A histidine on a loop, just ahead of a helix, lay where the heavy and light chains of an antibody Fv met their target, an Abi-like protein from Pedobacter nyackensis. All structures and binding effects described here were predicted by computation, and none was measured in a laboratory.

Target sequence: MCFELLTIGEMSHLYRGLKNNSDKKRIADFFELHPTVFTSWLHTLTYVRNICAHHSRLWNRDLAIEPELLIKPKGNWITTRYENNKRVFYFLCVLRYLLNRANPNNTMQTKIENLFLKYPTIPIKFLGIPSDGNGNLLNWKLEKIWQ

Starting Fv: VH: DVQLQESGPSLVKPSQTLSLTCSVTGDRVASRIWSWIRKFPGNRLEYMGFVYILGETEYNPSLKSRISITRDTSKNQYYLDLNSVTTEDTATYYCANGFLEYWGQGTLVTVSA VL: DIVLTQSPATLSVTPGNSVSLSCRASQSVRKYFHWYQQKSHESPRLLIKYATDRMSGIPSRFSGSGSGTDFTLSINSVETEDFGMYFCQQFDDQPWTFGGGTKLEIK

The two are predicted to dock like this:
Amino acid sequence: MCFELLTIGEMSHLYRGLKNNSDKKRIADFFELHPTVFTSWLHTLTYVRNICAHHSRLWNRDLAIEPELLIKPKGNWITTRYENNKRVFYFLCVLRYLLNRANPNNTMQTKIENLFLKYPTIPIKFLGIPSDGNGNLLNWKLEKIWQ
Amino acid sequence: DVQLQESGPSLVKPSQTLSLTCSVTGDRVASRIWSWIRKFPGNRLEYMGFVYILGETEYNPSLKSRISITRDTSKNQYYLDLNSVTTEDTATYYCANGFLEYWGQGTLVTVSA
Amino acid sequence: DIVLTQSPATLSVTPGNSVSLSCRASQSVRKYFHWYQQKSHESPRLLIKYATDRMSGIPSRFSGSGSGTDFTLSINSVETEDFGMYFCQQFDDQPWTFGGGTKLEIK
């Protein structure tokens, strides 16, 4: 998790240093995002990386900054039931979306599952996964972004 | 729901700095991209710039030497400073969210001697 | 800068009739394009986002079409509350720009 954030942090720094709007548009288009949304998402990744670098807890908390939600991505995304951009699960969806474009063979779903198998006393609901009307967690793995 | 409210002087003298405040309720300034727009007499709208969630800014190049957009997240406010104004800066000024989906009510600023 | 040219500048219509408002961009803005309504003494109100997507609470008589350089806002069966200014806006390329507006007025 934190190693993937370090790589994205380097990309964020390079992207923000670009002066040519055409180059910014081309890079954001590779991810099927508007350049302003992409920049906002990179800022959020930098914020979360800083939390990780200080060994702070991510799960079961509201984040101080939220990824921009204004433009639906063109690629596979999540349904509106999952669009709580204050919780870390939404951030994991942002990261998965970006990784799916950069590395289609990423193992992020497996890594998340293995983490909660390794630490079974930590409920996965603390990521902020939404529940149905009966209090049961939705099956987030059915969302296309995670398949 | 999110509400935005502009405040500041309605009259500014030429060569002074125009300073406006946008007060935000129903959302957190630290969490979003926030914009400033102005409307001149004659119904011409001009996008002025915005501030990103980490405080970086993007400005309309026509204003870049004179404009500053800043934030105070503890007060849940963000600000416009426009330096060295002339009568051509007379306009109604609006704050809005980053993609201009929600606008404030607007405040008319007149620049005259 | 991308120039948005709105036509006509003024459109006079009898309530109940349908109208179309045009906005043409000087280069492709893809679908990063909005339509706004502004009535006297009010703030701009977002009607149609991304060229075609009607905002929640906007009556179904409003619709947007087009992509690239040519965009149309259609109002079927204009009502008296619809009179006012209409602006288009692109946000594909910086600086983001607005059209000059179309005034919709009673005939």

That histidine was H34. Target residues carry no prefix, while H: and L: mark the binder's heavy and light chains, each numbered sequentially rather than by an antibody scheme. Every design was made from the template, meaning the best design so far, which at first was the starting Fv.

The first design made the replacement H:Y52→S in CDR-H2, where the tyrosine lay against T36, T39 and H43 along a target helix. The result was a large predicted loss. The variant could not be placed reliably on the target. Serine kept a hydroxyl but was probably too small to cover successive helical turns as the ring had.

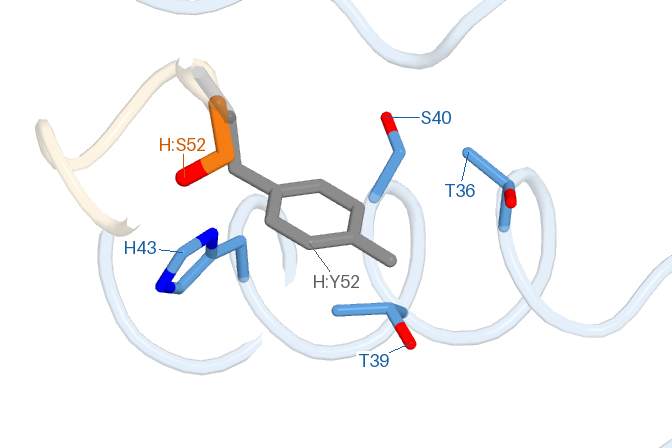
H:Y52→S, with the old side chain in gray, the new one in orange, and target residues T36, T39, S40 and H43 in blue. These views use one predicted model apiece and draw its polar contacts as dashes; the text counts only contacts that most of the models share.

The second design combined H:S31→Y with L:F91→H. The serine had touched E66 and hydrogen-bonded to the A64 backbone, while the phenylalanine had rested on H34 and bonded to it through its own backbone. Predicted binding was reduced. No dependable arrangement emerged, so crowding by the tyrosine could not be distinguished from poorer packing by the more polar histidine.

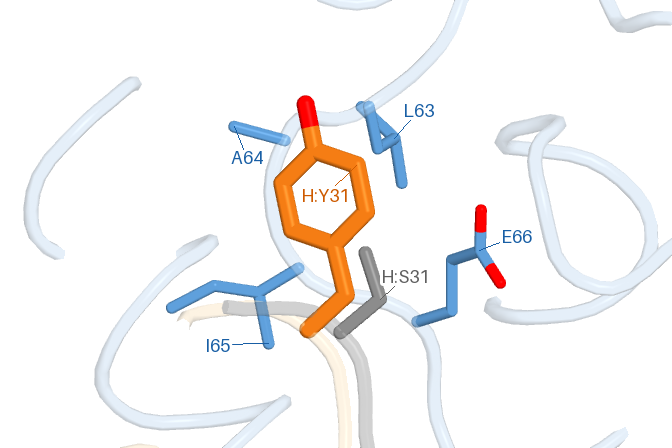
H:S31→Y beside target residues L63, A64, I65 and E66.

The third design paired H:S31→N, at the same serine beside A64 and E66, with H:F99→L. This CDR-H3 phenylalanine had nestled among H34, T36, V37, E68, L70 and I71. The pair was predicted to be deleterious. The binding geometry was uncertain; leucine may have filled the space less well than a flat ring, although the asparagine could also have been responsible.

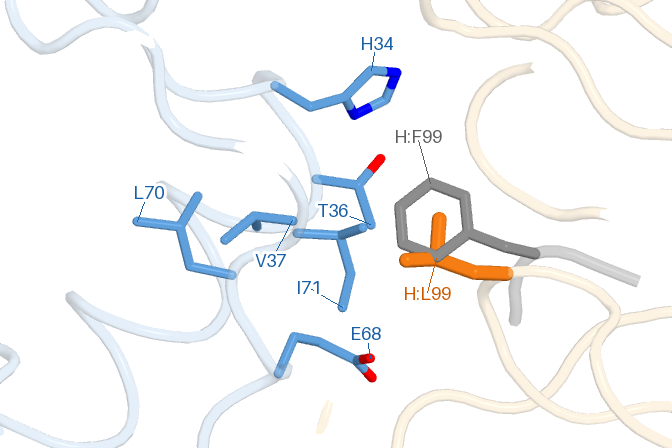
H:F99→L among target residues H34, T36, V37, E68, L70 and I71.

The fourth design carried L:F91→Y alone, adding a hydroxyl to the CDR-L3 ring that lay on H34. Predicted binding was essentially unchanged, and the replacement was not kept. Tyrosine preserved the H34 contacts and also reached I71. Elsewhere, L:Y50 lost its hold on L70 and I71, while H:R28 bonded to the A64 backbone, so gains and losses may have cancelled.

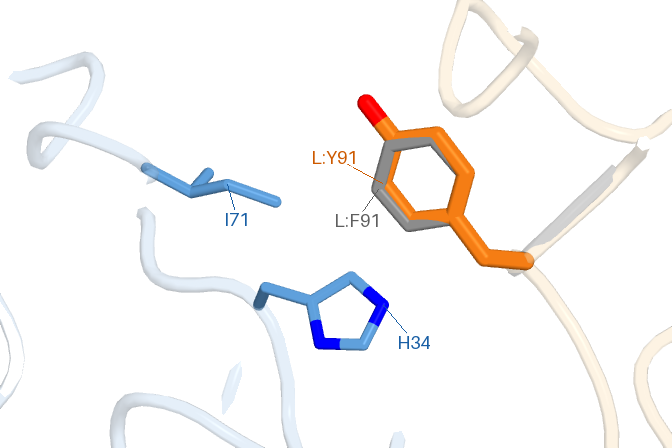
L:F91→Y with target residues H34 and I71.

In the fifth design, H:E56→Q removed the charge from a CDR-H2 glutamate that had formed a salt bridge with R16 and a hydrogen bond with H43. It was predicted to be neutral, leaving the template as it was. Glutamine simply leaned on H43, and H:R28 gained a salt bridge with E66. Either that compensated, or the original bridge was worth little, as is common where water competes for the charges.

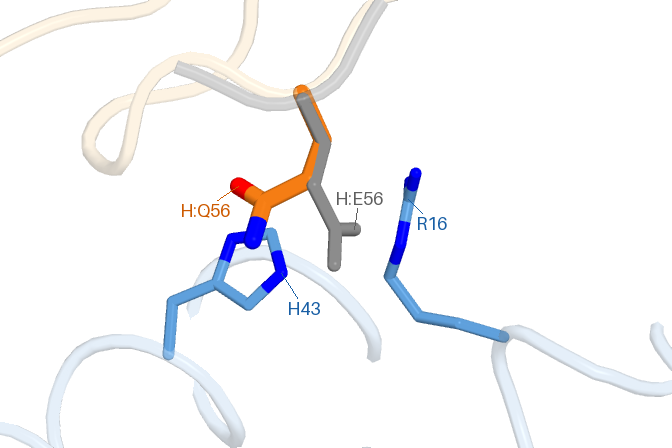
H:E56→Q with target residues R16 and H43.

The sixth design joined H:R32→A to L:D92→W, replacing residues that had formed salt bridges with E66 and K25, respectively. The modelled interface deteriorated. No trustworthy placement was found. Losing charge pairs on both chains was a plausible cause, as was the bulk of tryptophan, but neither replacement was tried alone.

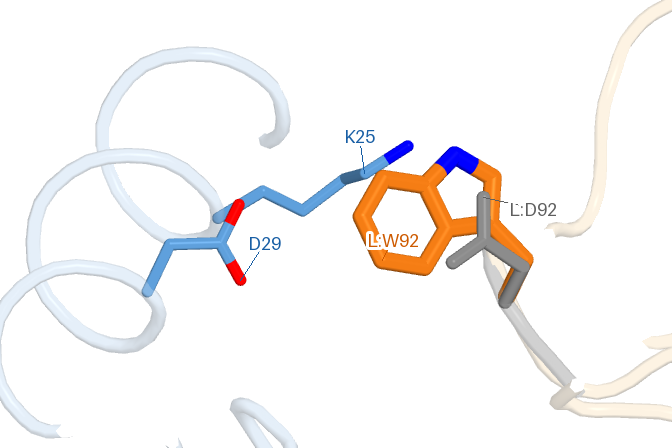
L:D92→W, laid onto the template's pose, near target residues K25 and D29.

The seventh design introduced H:I33→D in CDR-H1, where isoleucine had only grazed T36, S40 and E68. Predicted binding was greatly reduced. The complex could not be modelled with confidence, and such faint original contacts did not explain so large an effect. Aspartate may have been repelled by E68, or the isoleucine may have supported the binder's own loops.

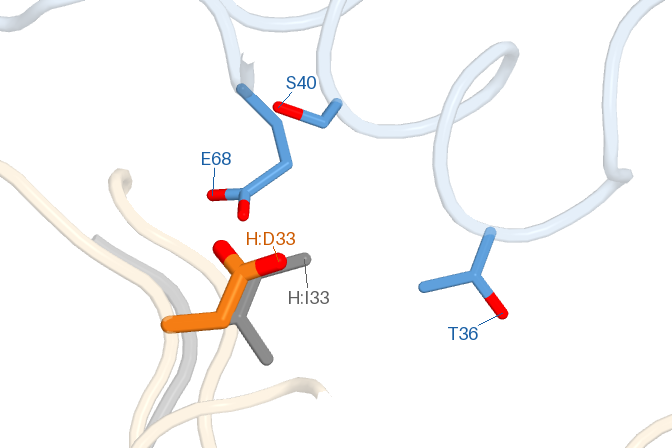
H:I33→D, laid onto the template's pose, near target residues T36, S40 and E68.

The eighth design made L:Y50→V in CDR-L2, where the tyrosine had contacted I71 and hydrogen-bonded to the L70 backbone. The modelled interface improved, and this design became the template. Valine merely brushed I71, but H:R28 now bonded to the L63 backbone and H:E56 pressed against R16. The local contacts did not account for the gain; perhaps the smaller side chain let the Fv settle differently.

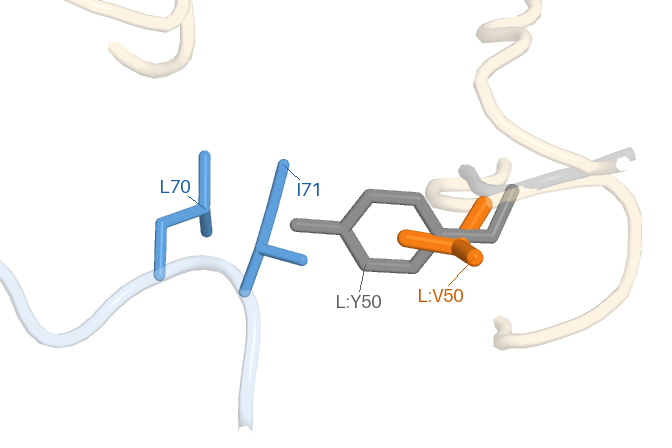
L:Y50→V beside target residues L70 and I71.

The ninth design combined H:I53→V with L:K31→D. The isoleucine had sat against H43 and I65, whereas the CDR-L1 lysine had no consistent partner on the target. Together they gave a predicted gain, and both were carried into the template. Valine retained the same neighbours, and aspartate formed a salt bridge with K72. Among other shifts, H:D27 paired with K86, and H:I33 took over contact with E68 from H:F99. Reversing a charge near a target lysine seemed the likelier explanation, though its effect was not isolated.

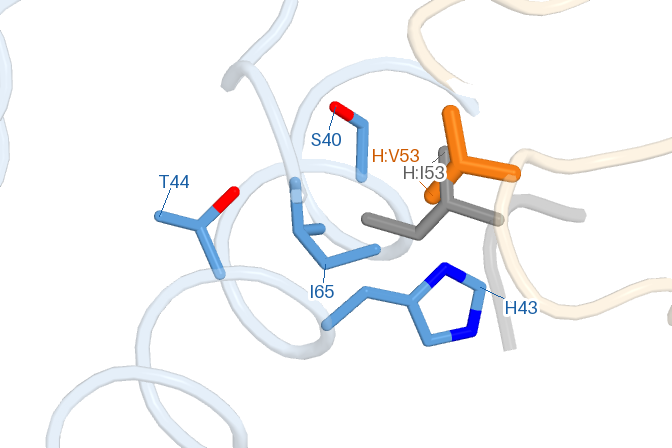
H:I53→V among target residues S40, H43, T44 and I65.

The tenth design brought together H:R28→L and H:F99→Y. In the template, the arginine formed a salt bridge with E66, and the phenylalanine touched H34, T36, V37 and I71. A predicted loss followed. Leucine found no lasting contact, tyrosine kept only T36 and I71, and the bridge from H:D27 to K86 disappeared. The missing charge, a hydroxyl that displaced the ring, or both could have been to blame.

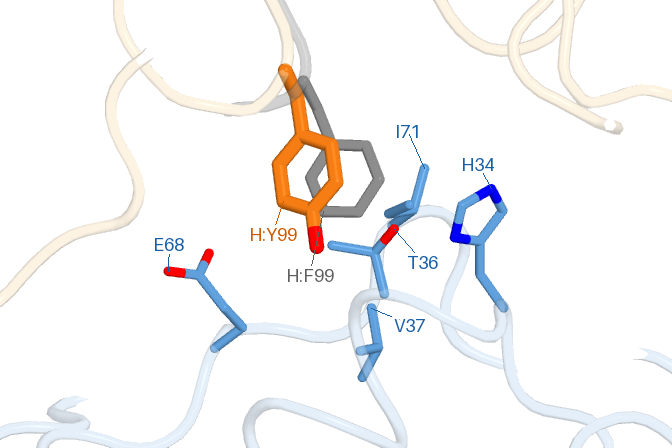
H:F99→Y among target residues H34, T36, V37, E68 and I71.

The eleventh design carried H:Y52→N and L:R30→Y. The old tyrosine had spanned T36, T39 and H43, and the arginine had paired with D29 while lying near the like-charged K25. The combination was predicted to be deleterious. Asparagine reached only H43, and the new tyrosine hardly met K25. As with serine earlier, a short polar residue at H:52 probably left the helix poorly covered, although the light-chain replacement may have contributed.

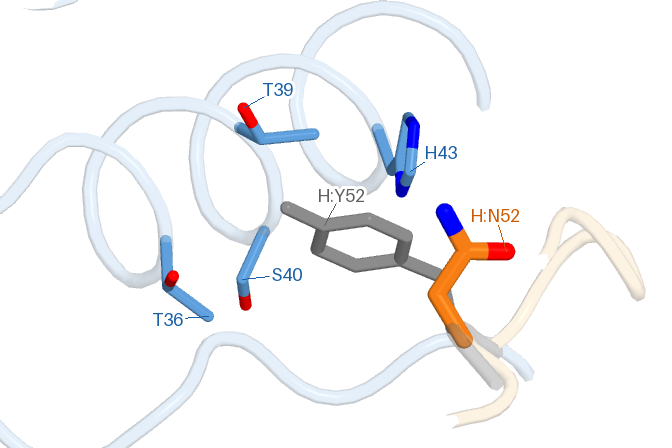
H:Y52→N facing target residues T36, T39, S40 and H43.

In the twelfth design, L:Y32→R and L:V50→L replaced residues that rested on H34 and K72, respectively. Predicted binding was reduced. Arginine still touched H34, and leucine reached both I71 and K72, but L:D31 lost its salt bridge with K72. A positive charge right next to that aspartate may have competed for it or repelled the lysine, though the leucine's role remained unresolved.

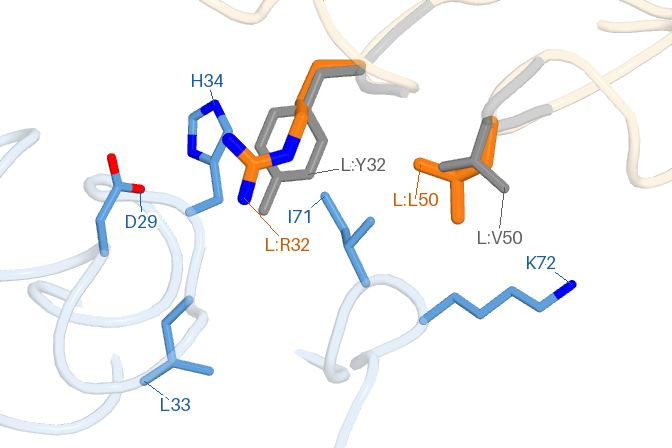
L:Y32→R and L:V50→L with target residues D29, L33, H34, I71 and K72.

The thirteenth design, H:F99→W, enlarged the ring lying against H34, T36, V37 and I71. It was predicted to be neutral and was not adopted. Tryptophan kept those contacts and added a hydrogen bond to E68, while L:D31 packed less closely with K72. The site apparently had room for a larger aromatic group, but the new bond may only have replaced one to water.

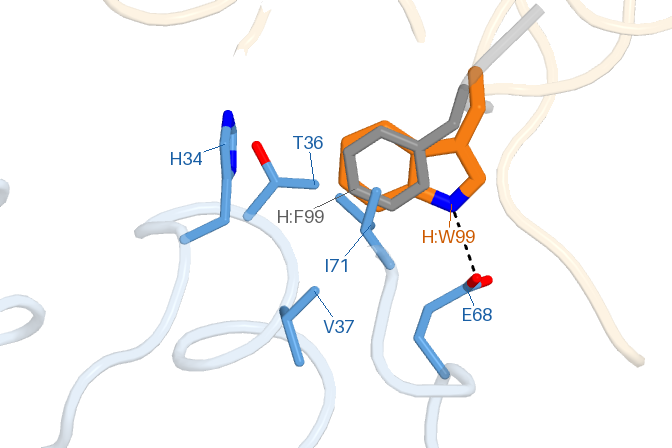
H:F99→W among target residues H34, T36, V37, E68 and I71.

The fourteenth design made L:R30→H, at the arginine that bridged to D29 close to K25. Predicted binding was about the same, and the template stood. Histidine made no persistent target contact. Giving up an attraction together with a repulsion may have cost little overall.

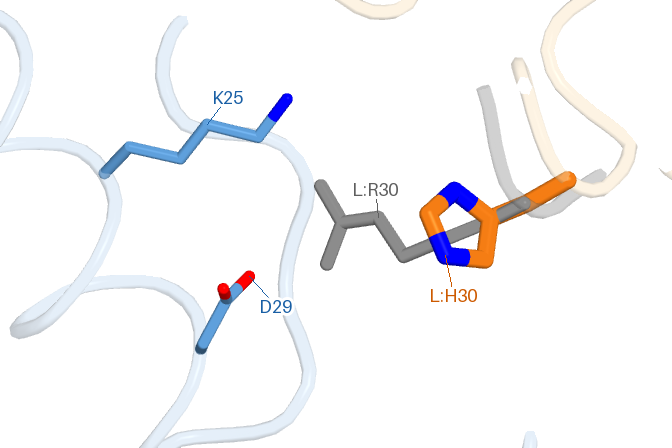
L:R30→H near target residues K25 and D29.

With H:S31→G, the fifteenth design removed a side chain that lay against E66. There was no clear predicted gain or loss, so serine stayed. Glycine formed a backbone-to-backbone hydrogen bond with E66. Close approach of the main chain may have mattered more here than the side chain, which would also fit the losses in the paired designs containing tyrosine or asparagine.

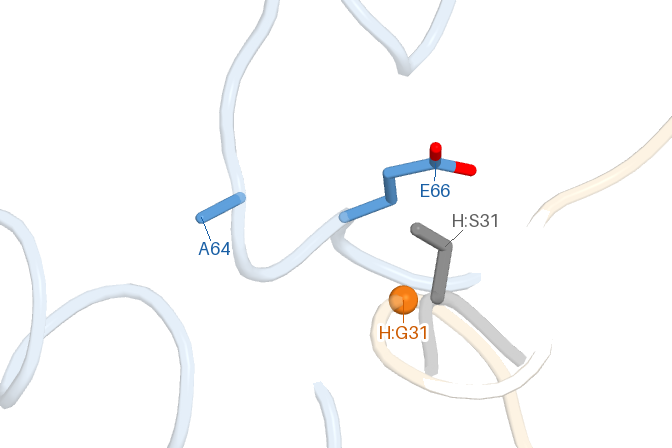
H:S31→G beside target residues A64 and E66.

The sixteenth design combined H:R32→K with L:V50→Y, restoring the original tyrosine. The arginine had paired with E66 but sat near the positive K86, and the valine had touched K72. The pair was predicted to be beneficial and entered the template. Lysine kept the E66 salt bridge, packed against that residue and avoided K86. Tyrosine lay on I71 and K72, bonding to K72 through its own backbone. Meanwhile H:R28 exchanged E66 for the A64 backbone, and H:L54 regained T46. Relief of repulsion and fuller packing may both have helped. Since removing this tyrosine had earlier been favorable, either its value depended on neighbours such as L:D31, or the lysine outweighed its cost.

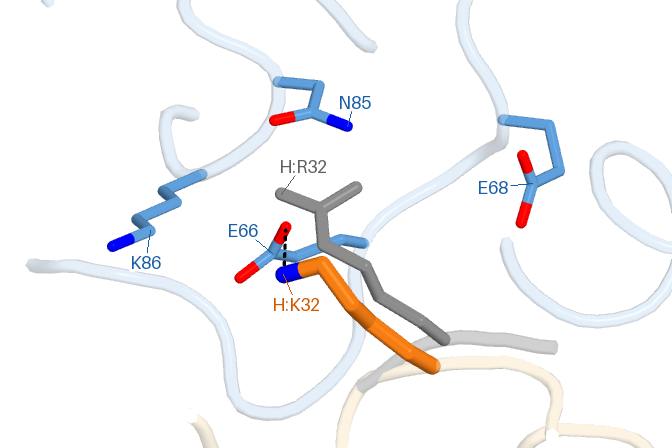
H:R32→K with target residues E66, E68, N85 and K86.

The sixteenth design was the best overall, a large predicted gain over the starting Fv, with an interface modelled at moderate confidence. Its net replacements were H:R32→K, H:I53→V and L:K31→D.

Final Fv: VH: DVQLQESGPSLVKPSQTLSLTCSVTGDRVASKIWSWIRKFPGNRLEYMGFVYVLGETEYNPSLKSRISITRDTSKNQYYLDLNSVTTEDTATYYCANGFLEYWGQGTLVTVSA VL: DIVLTQSPATLSVTPGNSVSLSCRASQSVRDYFHWYQQKSHESPRLLIKYATDRMSGIPSRFSGSGSGTDFTLSINSVETEDFGMYFCQQFDDQPWTFGGGTKLEIK

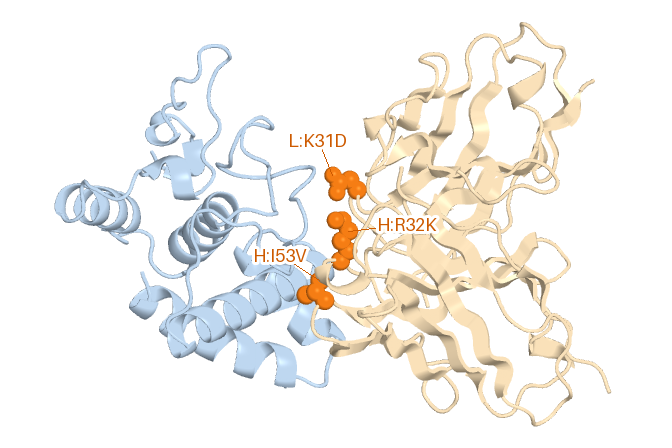
The whole final complex, with the target in pale blue, the binder in pale orange, and side chains that differ from the start as orange spheres.

Taken together, the predictions favored an aromatic core with matched charges around it. H:Y52 covered T36, T39 and H43, flanked by aliphatic residues at H:53 and H:54. Around H34 sat L:Y32, phenylalanine or tyrosine at L:91, and phenylalanine or tryptophan at H:99. Near E66, the predictions favored a small residue at H:31 and a positive one at H:32, while K72 was met by aspartates at L:31 and L:53, although the evidence for these preferences came mostly from paired replacements and modelled contacts. Valine and tyrosine each served at L:50 in different settings, and the charges of H:E56 and L:R30 were individually dispensable.

The clearest things to avoid were a short polar residue at H:52 and aspartate at H:33. More tentatively, the predictions disfavored larger residues at H:31, leucine or tyrosine at H:99, arginine at L:32, and giving up the salt bridges to E66 and K25 together.